User: The target is a CHAT domain-containing protein from Bacteroidota.

Target sequence: MAVKNTKTNYGVYIIESLRSNDFADGENLSAILELCKIDSIYSWADTIADFKRLIMDFKTSQFRYLHLSCHASNTGITINGEELSNADLQVILHGGLENKRVFMSACKGGNRDIASRIISTCKVLSLIGTPIDLPFEKSVLFWPSFYHLMNEIDQNKMTRSDIKENLKKCVELFGVPINYFSRISNSSRQIRRLKIRPDKPMDNRKLLVKLGII

Starting nanobody, numbered sequentially: QVQLVESGGGLVQAGGSLKVSCAASGRTVRTLVLAWFRQAPGKEREFVSGIRWSGRTAYADSVKGRFTISRDNTKNTVSLQMDSLKPEDTAVYYCAAAQIYIAGSWEPLYFPYWGQGTQVTVSS

Backbone model:
């Protein structure tokens, strides 16, 4: 039996759950990553049961990076219209995610409640997401750009300093605020929150006025 | 648990057209990546066409411009319209499905669900 290249996979494992008429942002990301020669697996979660199975598949895989594409709020995520609270998500993510990183392509997915649960109790290495409602047109540009920049620096692993640097570039370019939550050390239950904002910040009020929302 | 049943195969003259269809049950096609493969006598099963969740399609070079894959979420079917048929297109056509798409790969190994196949014969 020849088993070769069973090493860690530094590609992106994408789990998406949106409504049938939503733009498939996560599959769009998968297609762009394929063009960039960045490994990826894409799966659609139609039910919470699907989501649980897909998370277990990720946990047992050689992939280190999980990208969740779904609707969310400060209190949880939605799987095809069904709500999954942050507490439920914590239970689902518990175990098997040590040294793995989570990227939340979801509105308000970079909130402290979910980050504290995932990093402190589930031992996820980092959670990266935005604290605001993020429109699809920005999401479809932000994430592929970030993954491309990371891959240009190191085709294998992501270091904390490289993540910080490339998040700053993408935040400045697209005006998307990001929270980067990480573990302080393996022996600590404390988490670090790095708020990444444009150098000359467009506050939320100015952004909403520019978009014609207020 | 996904079940797939192909239909629409038959005999057609070279230059003609034929549509094969695949009815899925157990799961909606919008939650699957779907593909058509074919196997001619004495040859290995080969990729023909595939369709992803977003509607993105892929085609083998030998069928590009002649074959069109489509999906109907209401009828829960995936179809392959085959135009400008050649004798070389003669094969058993198989519908296949998976819940996971591995980027850049349309290998039979990655598809756990298969139909029994439908025969397409193109005569000269």
């Amino acid at each position: 039996m020849a088993v070769k290249n069973t090493k860690t996979n530094y590609g992106v494992y994408i789990i998406e759950s949106l409504r049938s008429n939503d733009f498939a942002d996560g599959e769009n990301l998968s297609a762009i990553l394929e063009l960039c020669k960045i490994d990826s697996i894409y799966s659609w979660a139609d039910t919470i049961a699907d989501f649980k199975r897909l998370i277990m598949d990720f946990k047992t895989s050689q992939f280190r990076y999980l990208h969740l594409s779904c609707h969310a709020s400060n209190t949880g995520i939605t799987i095809n219209g069904e709500e999954l609270s942050n507490a439920d998500l914590q239970v689902i993510l518990h175990g098997g995610l040590e040294n793995k990183r989570v990227f939340m392509s979801a509105c308000k997915g970079g909130n402290r409640d979910i980050a504290s649960r995932i990093i402190s109790t589930c031992k996820v290495l980092s959670l990266i997401g935005t604290p605001i409602d993020l429109p699809f047109e920005k999401s479809v540009l932000f994430w592929p750009s970030f993954y491309h920049l990371m891959n240009e620096i190191d085709q294998n692993k992501m270091t904390r300093s490289d993540i910080k640097e490339n998040l700053k570039k993408c935040v400045e370019l697209f005006g998307v605020p990001i929270n980067y939550f990480s573990r302080i050390s393996n022996s600590s239950r404390q988490i670090r929150r790095l708020k990444i904002r444009p150098d000359k910040p467009m506050d939320n009020r100015k952004l909403l006025v520019k978009l014609g929302i207020i | 648990q996904v079940q797939l049943v192909e239909s629409g195969g038959g005999l057609v003259q070279a230059g003609g057209s034929l549509k094969v269809s695949c009815a899925a049950s157990g799961r909606t096609v919008r939650t699957l990546v779907l593909a058509w493969f074919r196997q001619a006598p004495g040859k290995e099963r080969e990729f023909v066409s595939g369709i992803r969740w977003s509607g993105r399609t892929a085609y083998a070079d030998s069928v590009k411009g002649r074959f069109t894959i489509s999906r109907d979420n209401t009828k829960n079917t995936v179809s392959l319209q085959m135009d400008s048929l050649k004798p070389e297109d003669t094969a058993v056509y198989y519908c296949a499905a998976a819940q996971i798409y591995i980027a850049g790969s349309w290998e039979p190994l990655y598809f756990p669900y298969w139909g029994q196949g439908t025969q397409v014969t193109v005569s000269s």

Reply: All structures and effects on binding here are model predictions, with no measurement behind them.

User: What does p.Ser54Ile/p.Tyr101Ser do to the nanobody?

Reply: Ser54 in CDR2 hydrogen-bonds to target Glu27, while Tyr101 in CDR3 bonds to target Glu34 and pairs backbones with target Tyr42. Predicted affinity falls sharply, and the model cannot place the binder reliably. Lost hydrogen bonds may be responsible, though either replacement could dominate.

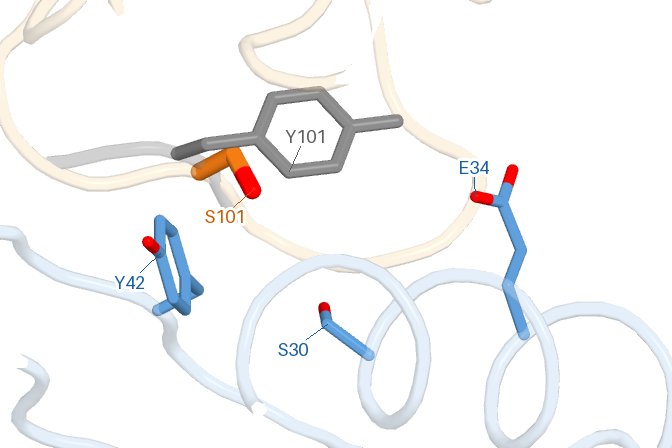
Binder p.Tyr101Ser near target Glu34 and Tyr42, with the old side chain gray, the new one orange and target residues blue. Throughout, dashed lines are the polar contacts of just the one model drawn; a bond that most other predictions lack is treated as absent in the text.

User: And p.Tyr101Pro/p.Gly104Thr?

Reply: Both original residues hydrogen-bond to target Glu34, Gly104 through its backbone. The design ranks far worse, with no dependable binding geometry. Proline lacks the amide hydrogen used in backbone pairing, and threonine may strain the loop.

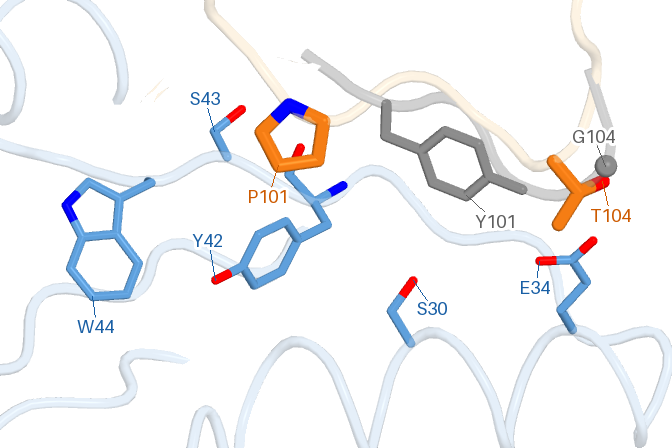
Binder p.Tyr101Pro/p.Gly104Thr, overlaid on the earlier pose, near target Glu34 and Tyr42.

User: What about p.Arg30Asn/p.Arg52Lys?

Reply: Arg30 in CDR1 touches target Ser20 and forms a salt bridge with Asp46; Arg52 in CDR2 bridges to target Glu27 and Glu34. The pair is predicted to be tolerated, without gain, so the starting design stays. Asn30 makes no lasting contact, Lys52 keeps the Glu34 bridge, and Tyr101 settles against Glu34. The lost bridges appear dispensable here.

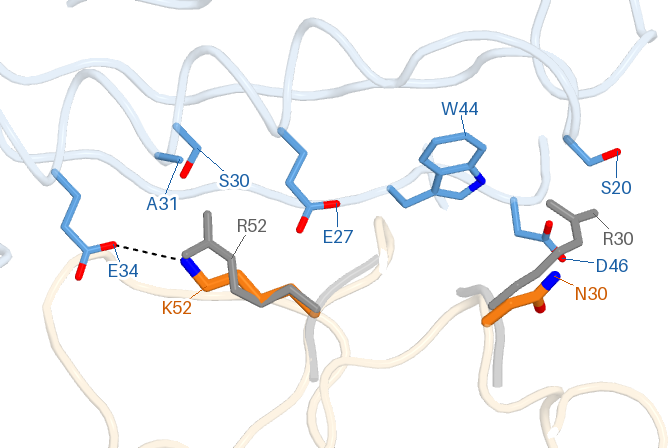
Binder p.Arg30Asn/p.Arg52Lys near target Glu27, Glu34 and Asp46.

User: How does p.Ala103Lys fare?

Reply: Ala103 in CDR3 nestles against target Glu34 and Ser40, pairing backbones with the latter. Predicted binding is much weaker, and the docking becomes uncertain. Despite the nearby acid, lysine is probably too long for this spot.

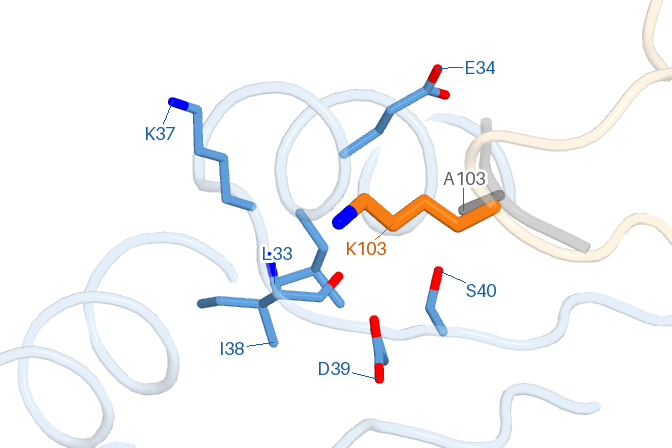
Binder p.Ala103Lys near target Glu34, Lys37 and Ser40.

User: What happens with p.Arg56Lys?

Reply: Arg56 in CDR2 hydrogen-bonds to target Asn28 and rests on Ala31. The replacement is predicted to be severely damaging, leaving no credible complex. Since the charge is preserved, arginine's reach and broad hydrogen-bonding head probably matter.

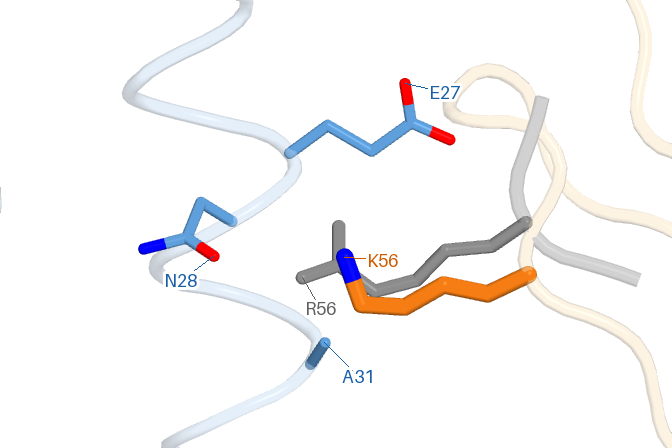
Binder p.Arg56Lys near target Glu27, Asn28 and Ala31.

User: And p.Arg27Gln/p.Gly104Lys?

Reply: Binder Arg27 in CDR1 bridges to target Asp50, close to the similarly charged target Arg53; Gly104 bonds to target Glu34. The modelled interface deteriorates badly, with no settled orientation. A lost bridge or crowding at binder position 104 could each explain it.

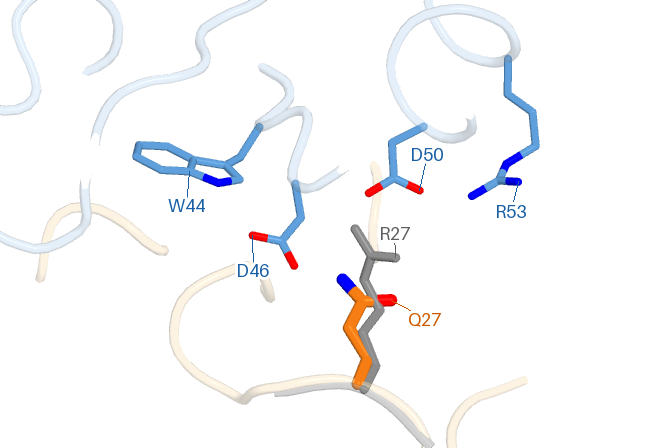
Binder p.Arg27Gln, overlaid on the earlier pose, near target Asp50 and Arg53.

User: What about p.Arg52Thr/p.Ser54Asp?

Reply: Both original residues engage target Glu27, and Arg52 also reaches Glu34. Predicted affinity falls steeply, and the binder's placement is unresolved. Shortening one side chain while putting an acid beside Glu27 plausibly spoils the fit.

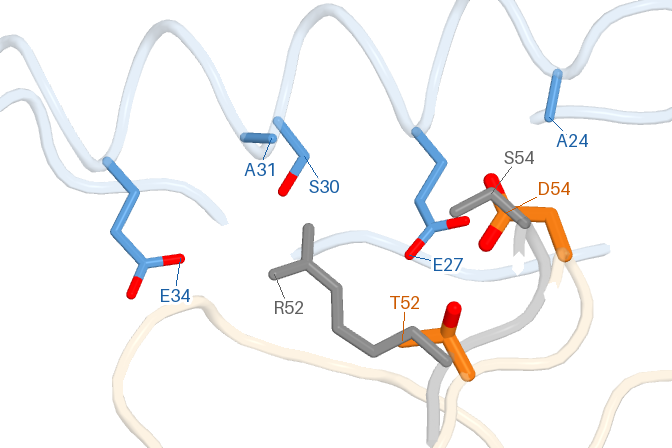
Binder p.Arg52Thr/p.Ser54Asp, overlaid on the earlier pose, near target Glu27 and Glu34.

User: What does p.Ser54Ala do?

Reply: Ser54 bonds to target Glu27 through both side chain and backbone. The design ranks about the same and is not kept. Ala54 retains the backbone bond and binder Trp53 adds its own to Glu27, so the hydroxyl seems optional.

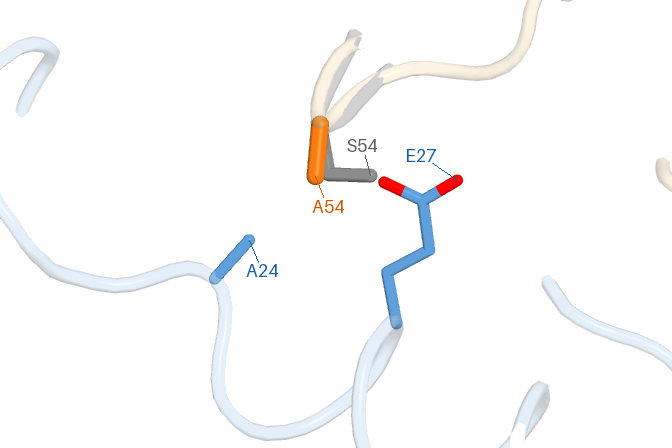
Binder p.Ser54Ala near target Ala24 and Glu27.

User: And p.Arg52Gly?

Reply: Arg52 lies against target Glu27 and bridges to it and Glu34. Predicted binding is far weaker, with no trustworthy arrangement of the chains. Glycine removes both bulk and charge from this helix face, and may loosen CDR2.

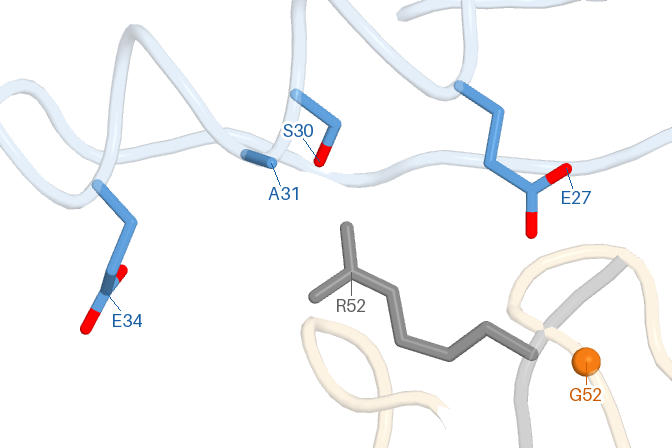
Binder p.Arg52Gly near target Glu27 and Glu34.

User: How about p.Arg52Lys/p.Leu109Lys?

Reply: Arg52 spans those target glutamates, while Leu109 in CDR3 has no regular target contact. Predicted affinity rises, making this the best design so far. Lys52 leans on Glu27 and bridges to Glu34; Lys109 stays clear. Binder Gln99 gains a backbone bond to target Ser43, and Ile100 meets target Ile41 and Ser43, though binder Thr31 leaves target Trp44. CDR3 may sit better along the target's strand, but neither replacement alone can be credited.

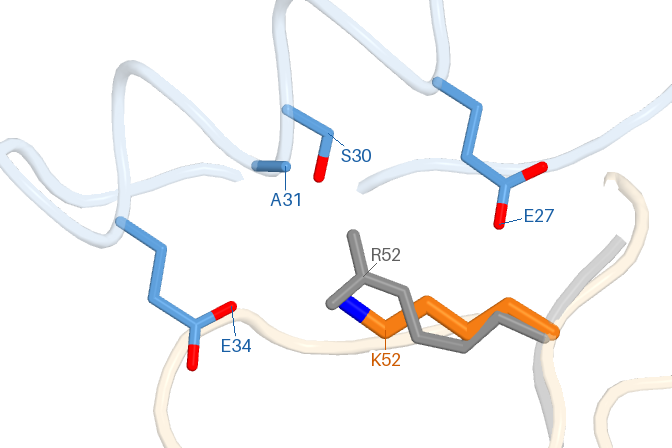
Binder p.Arg52Lys near target Glu27 and Glu34.

User: On that new background, what does p.Ser54Asp/p.Arg56Phe do?

Reply: Ser54 bonds to target Glu27, and Arg56 contacts target Asn28 and Ala31. The design ranks far below the best design so far, and its docking is unreliable. Aspartate may repel Glu27, while phenylalanine cannot supply arginine's hydrogen bonding.

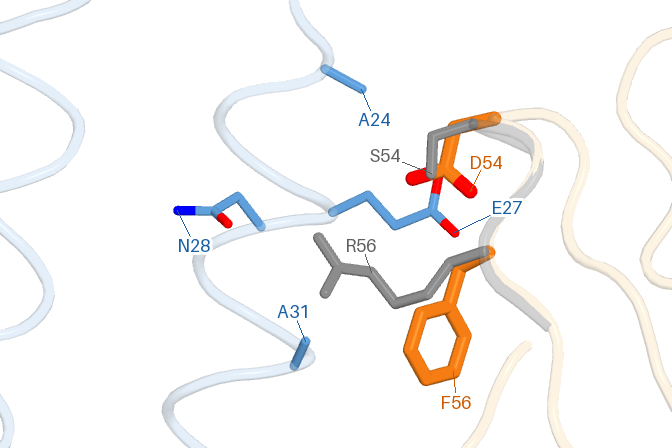
Binder p.Ser54Asp/p.Arg56Phe, overlaid on the earlier pose, near target Glu27 and Asn28.

User: And p.Phe111Tyr?

Reply: Phe111 in CDR3 makes no persistent target contact. Predicted affinity is essentially unchanged, and the replacement is dropped. Tyr111 also stays away, so its hydroxyl presumably finds no target partner.

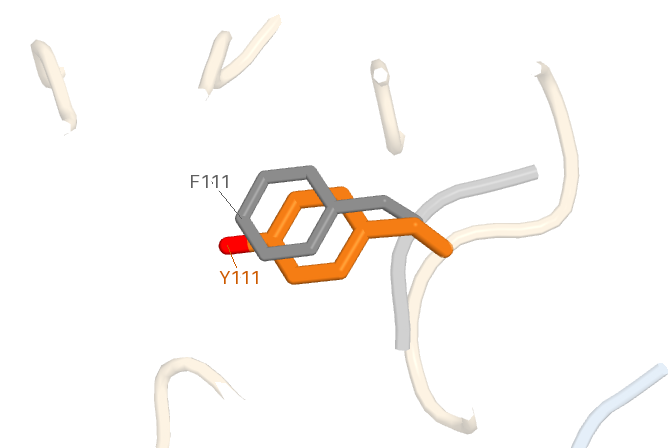
Binder p.Phe111Tyr, with no target residue close enough to draw.

User: What about p.Thr31His/p.Tyr101Leu?

Reply: Thr31 in CDR1 touches target Asp46; Tyr101 lies against and bonds to target Glu34, besides pairing with Tyr42. The modelled interface deteriorates greatly, and no clear complex emerges. Like serine and proline, leucine lacks tyrosine's ring and far-reaching hydroxyl, although histidine could also contribute.

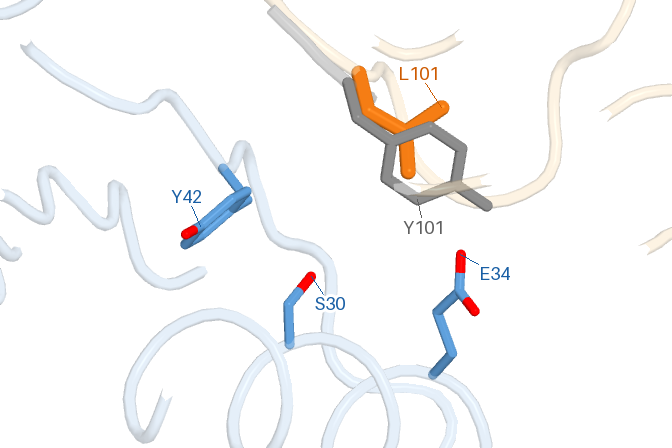
Binder p.Tyr101Leu near target Glu34 and Tyr42.

User: How does p.Gln99Glu fare?

Reply: Gln99 in CDR3 bonds through its backbone to target Ser43. The replacement is predicted to be advantageous and joins the best design so far. Glu99 keeps the same bond, so contacts do not explain the gain. Attraction toward target Arg53 is conceivable, but no salt bridge appears.

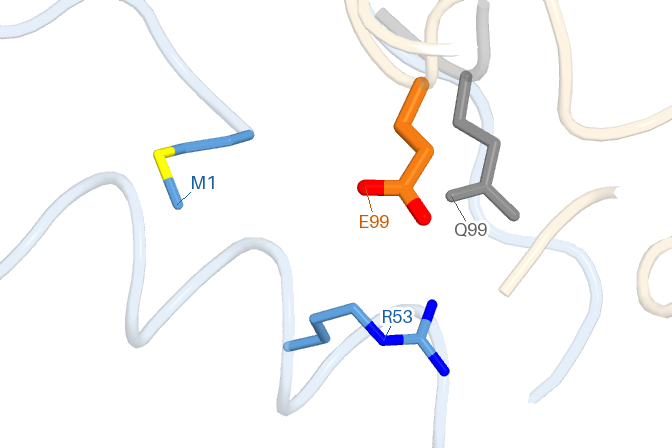
Binder p.Gln99Glu near target Met1 and Arg53.

User: And p.Lys52Phe/p.Tyr110Asn?

Reply: Lys52 rests on target Glu27 and bridges to Glu34; Tyr110 in CDR3 has no stable target contact. Predicted binding is stronger, and both replacements carry forward. Phe52 still covers Glu27 but loses the bridge, while Asn110 remains off the interface. Given the glycine and threonine designs, bulk at binder position 52 seems more important than charge, though the gain could come from either replacement.

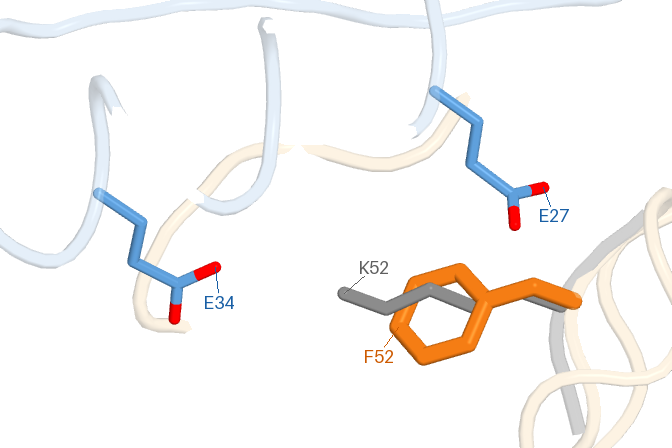
Binder p.Lys52Phe near target Glu27 and Glu34.

User: What does p.Arg27Trp/p.Trp53Leu do?

Reply: Binder Arg27 bridges to target Asp50. Binder Trp53 in CDR2 covers target Tyr42, Ser43 and Trp44, and its backbone bonds to Glu27. This ranks far worse than the best design so far. Neither new residue holds a contact, and binder Glu99, Ile100 and Tyr101 lose some of theirs. The broad indole and the bridge may help seat CDR3, but their roles cannot be separated.

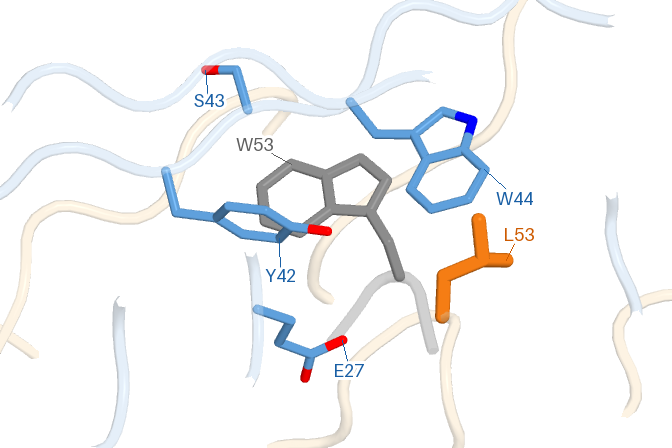
Binder p.Trp53Leu near target Glu27, Tyr42, Ser43 and Trp44.

User: Which design is best overall, and what does this target want?

Reply: The best carries p.Arg52Phe/p.Gln99Glu/p.Leu109Lys/p.Tyr110Asn. It ranks far better than the start, with a confidently modelled interface.

Final sequence: QVQLVESGGGLVQAGGSLKVSCAASGRTVRTLVLAWFRQAPGKEREFVSGIFWSGRTAYADSVKGRFTISRDNTKNTVSLQMDSLKPEDTAVYYCAAAEIYIAGSWEPKNFPYWGQGTQVTVSS

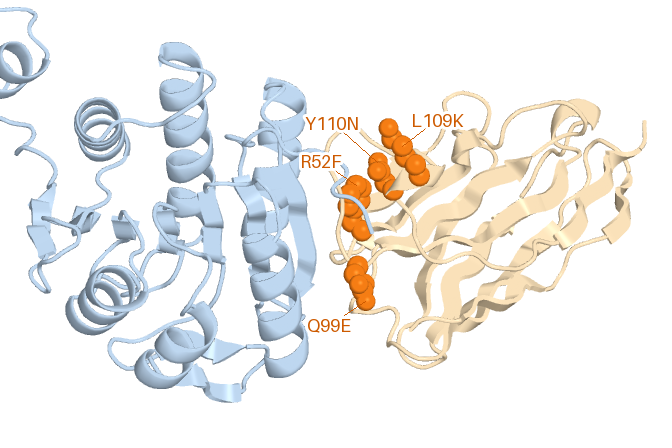
The final complex, with the target pale blue, the binder pale orange and side chains differing from the start as orange spheres.

The predictions favor a CDR3 that follows the target's strand from Ser40 to Ser43, with backbone bonds from Glu99, Tyr101 and Ala103 and with Ile100 and Ile102 against target Ile41. They support a small residue at binder position 103 and an acid at 99. Tyr101 and Gly104, which both bond to target Glu34, look worth keeping, though each is only replaced alongside another residue.

Around target Glu27, they favor a large side chain at binder position 52, a small uncharged one at 54, and arginine at 56, which bridges to Glu27 in the final model. Binder Trp53 on the aromatic patch and Arg27 beside target Asp50 also seem worth retaining, whereas Arg30 and positions 109 to 111 appear more forgiving.

The clearest replacements to avoid are glycine at binder position 52 and lysine at 56 or 103, each predicted to be very damaging alone. Aspartate or isoleucine at 54 is suspect on the evidence of paired replacements.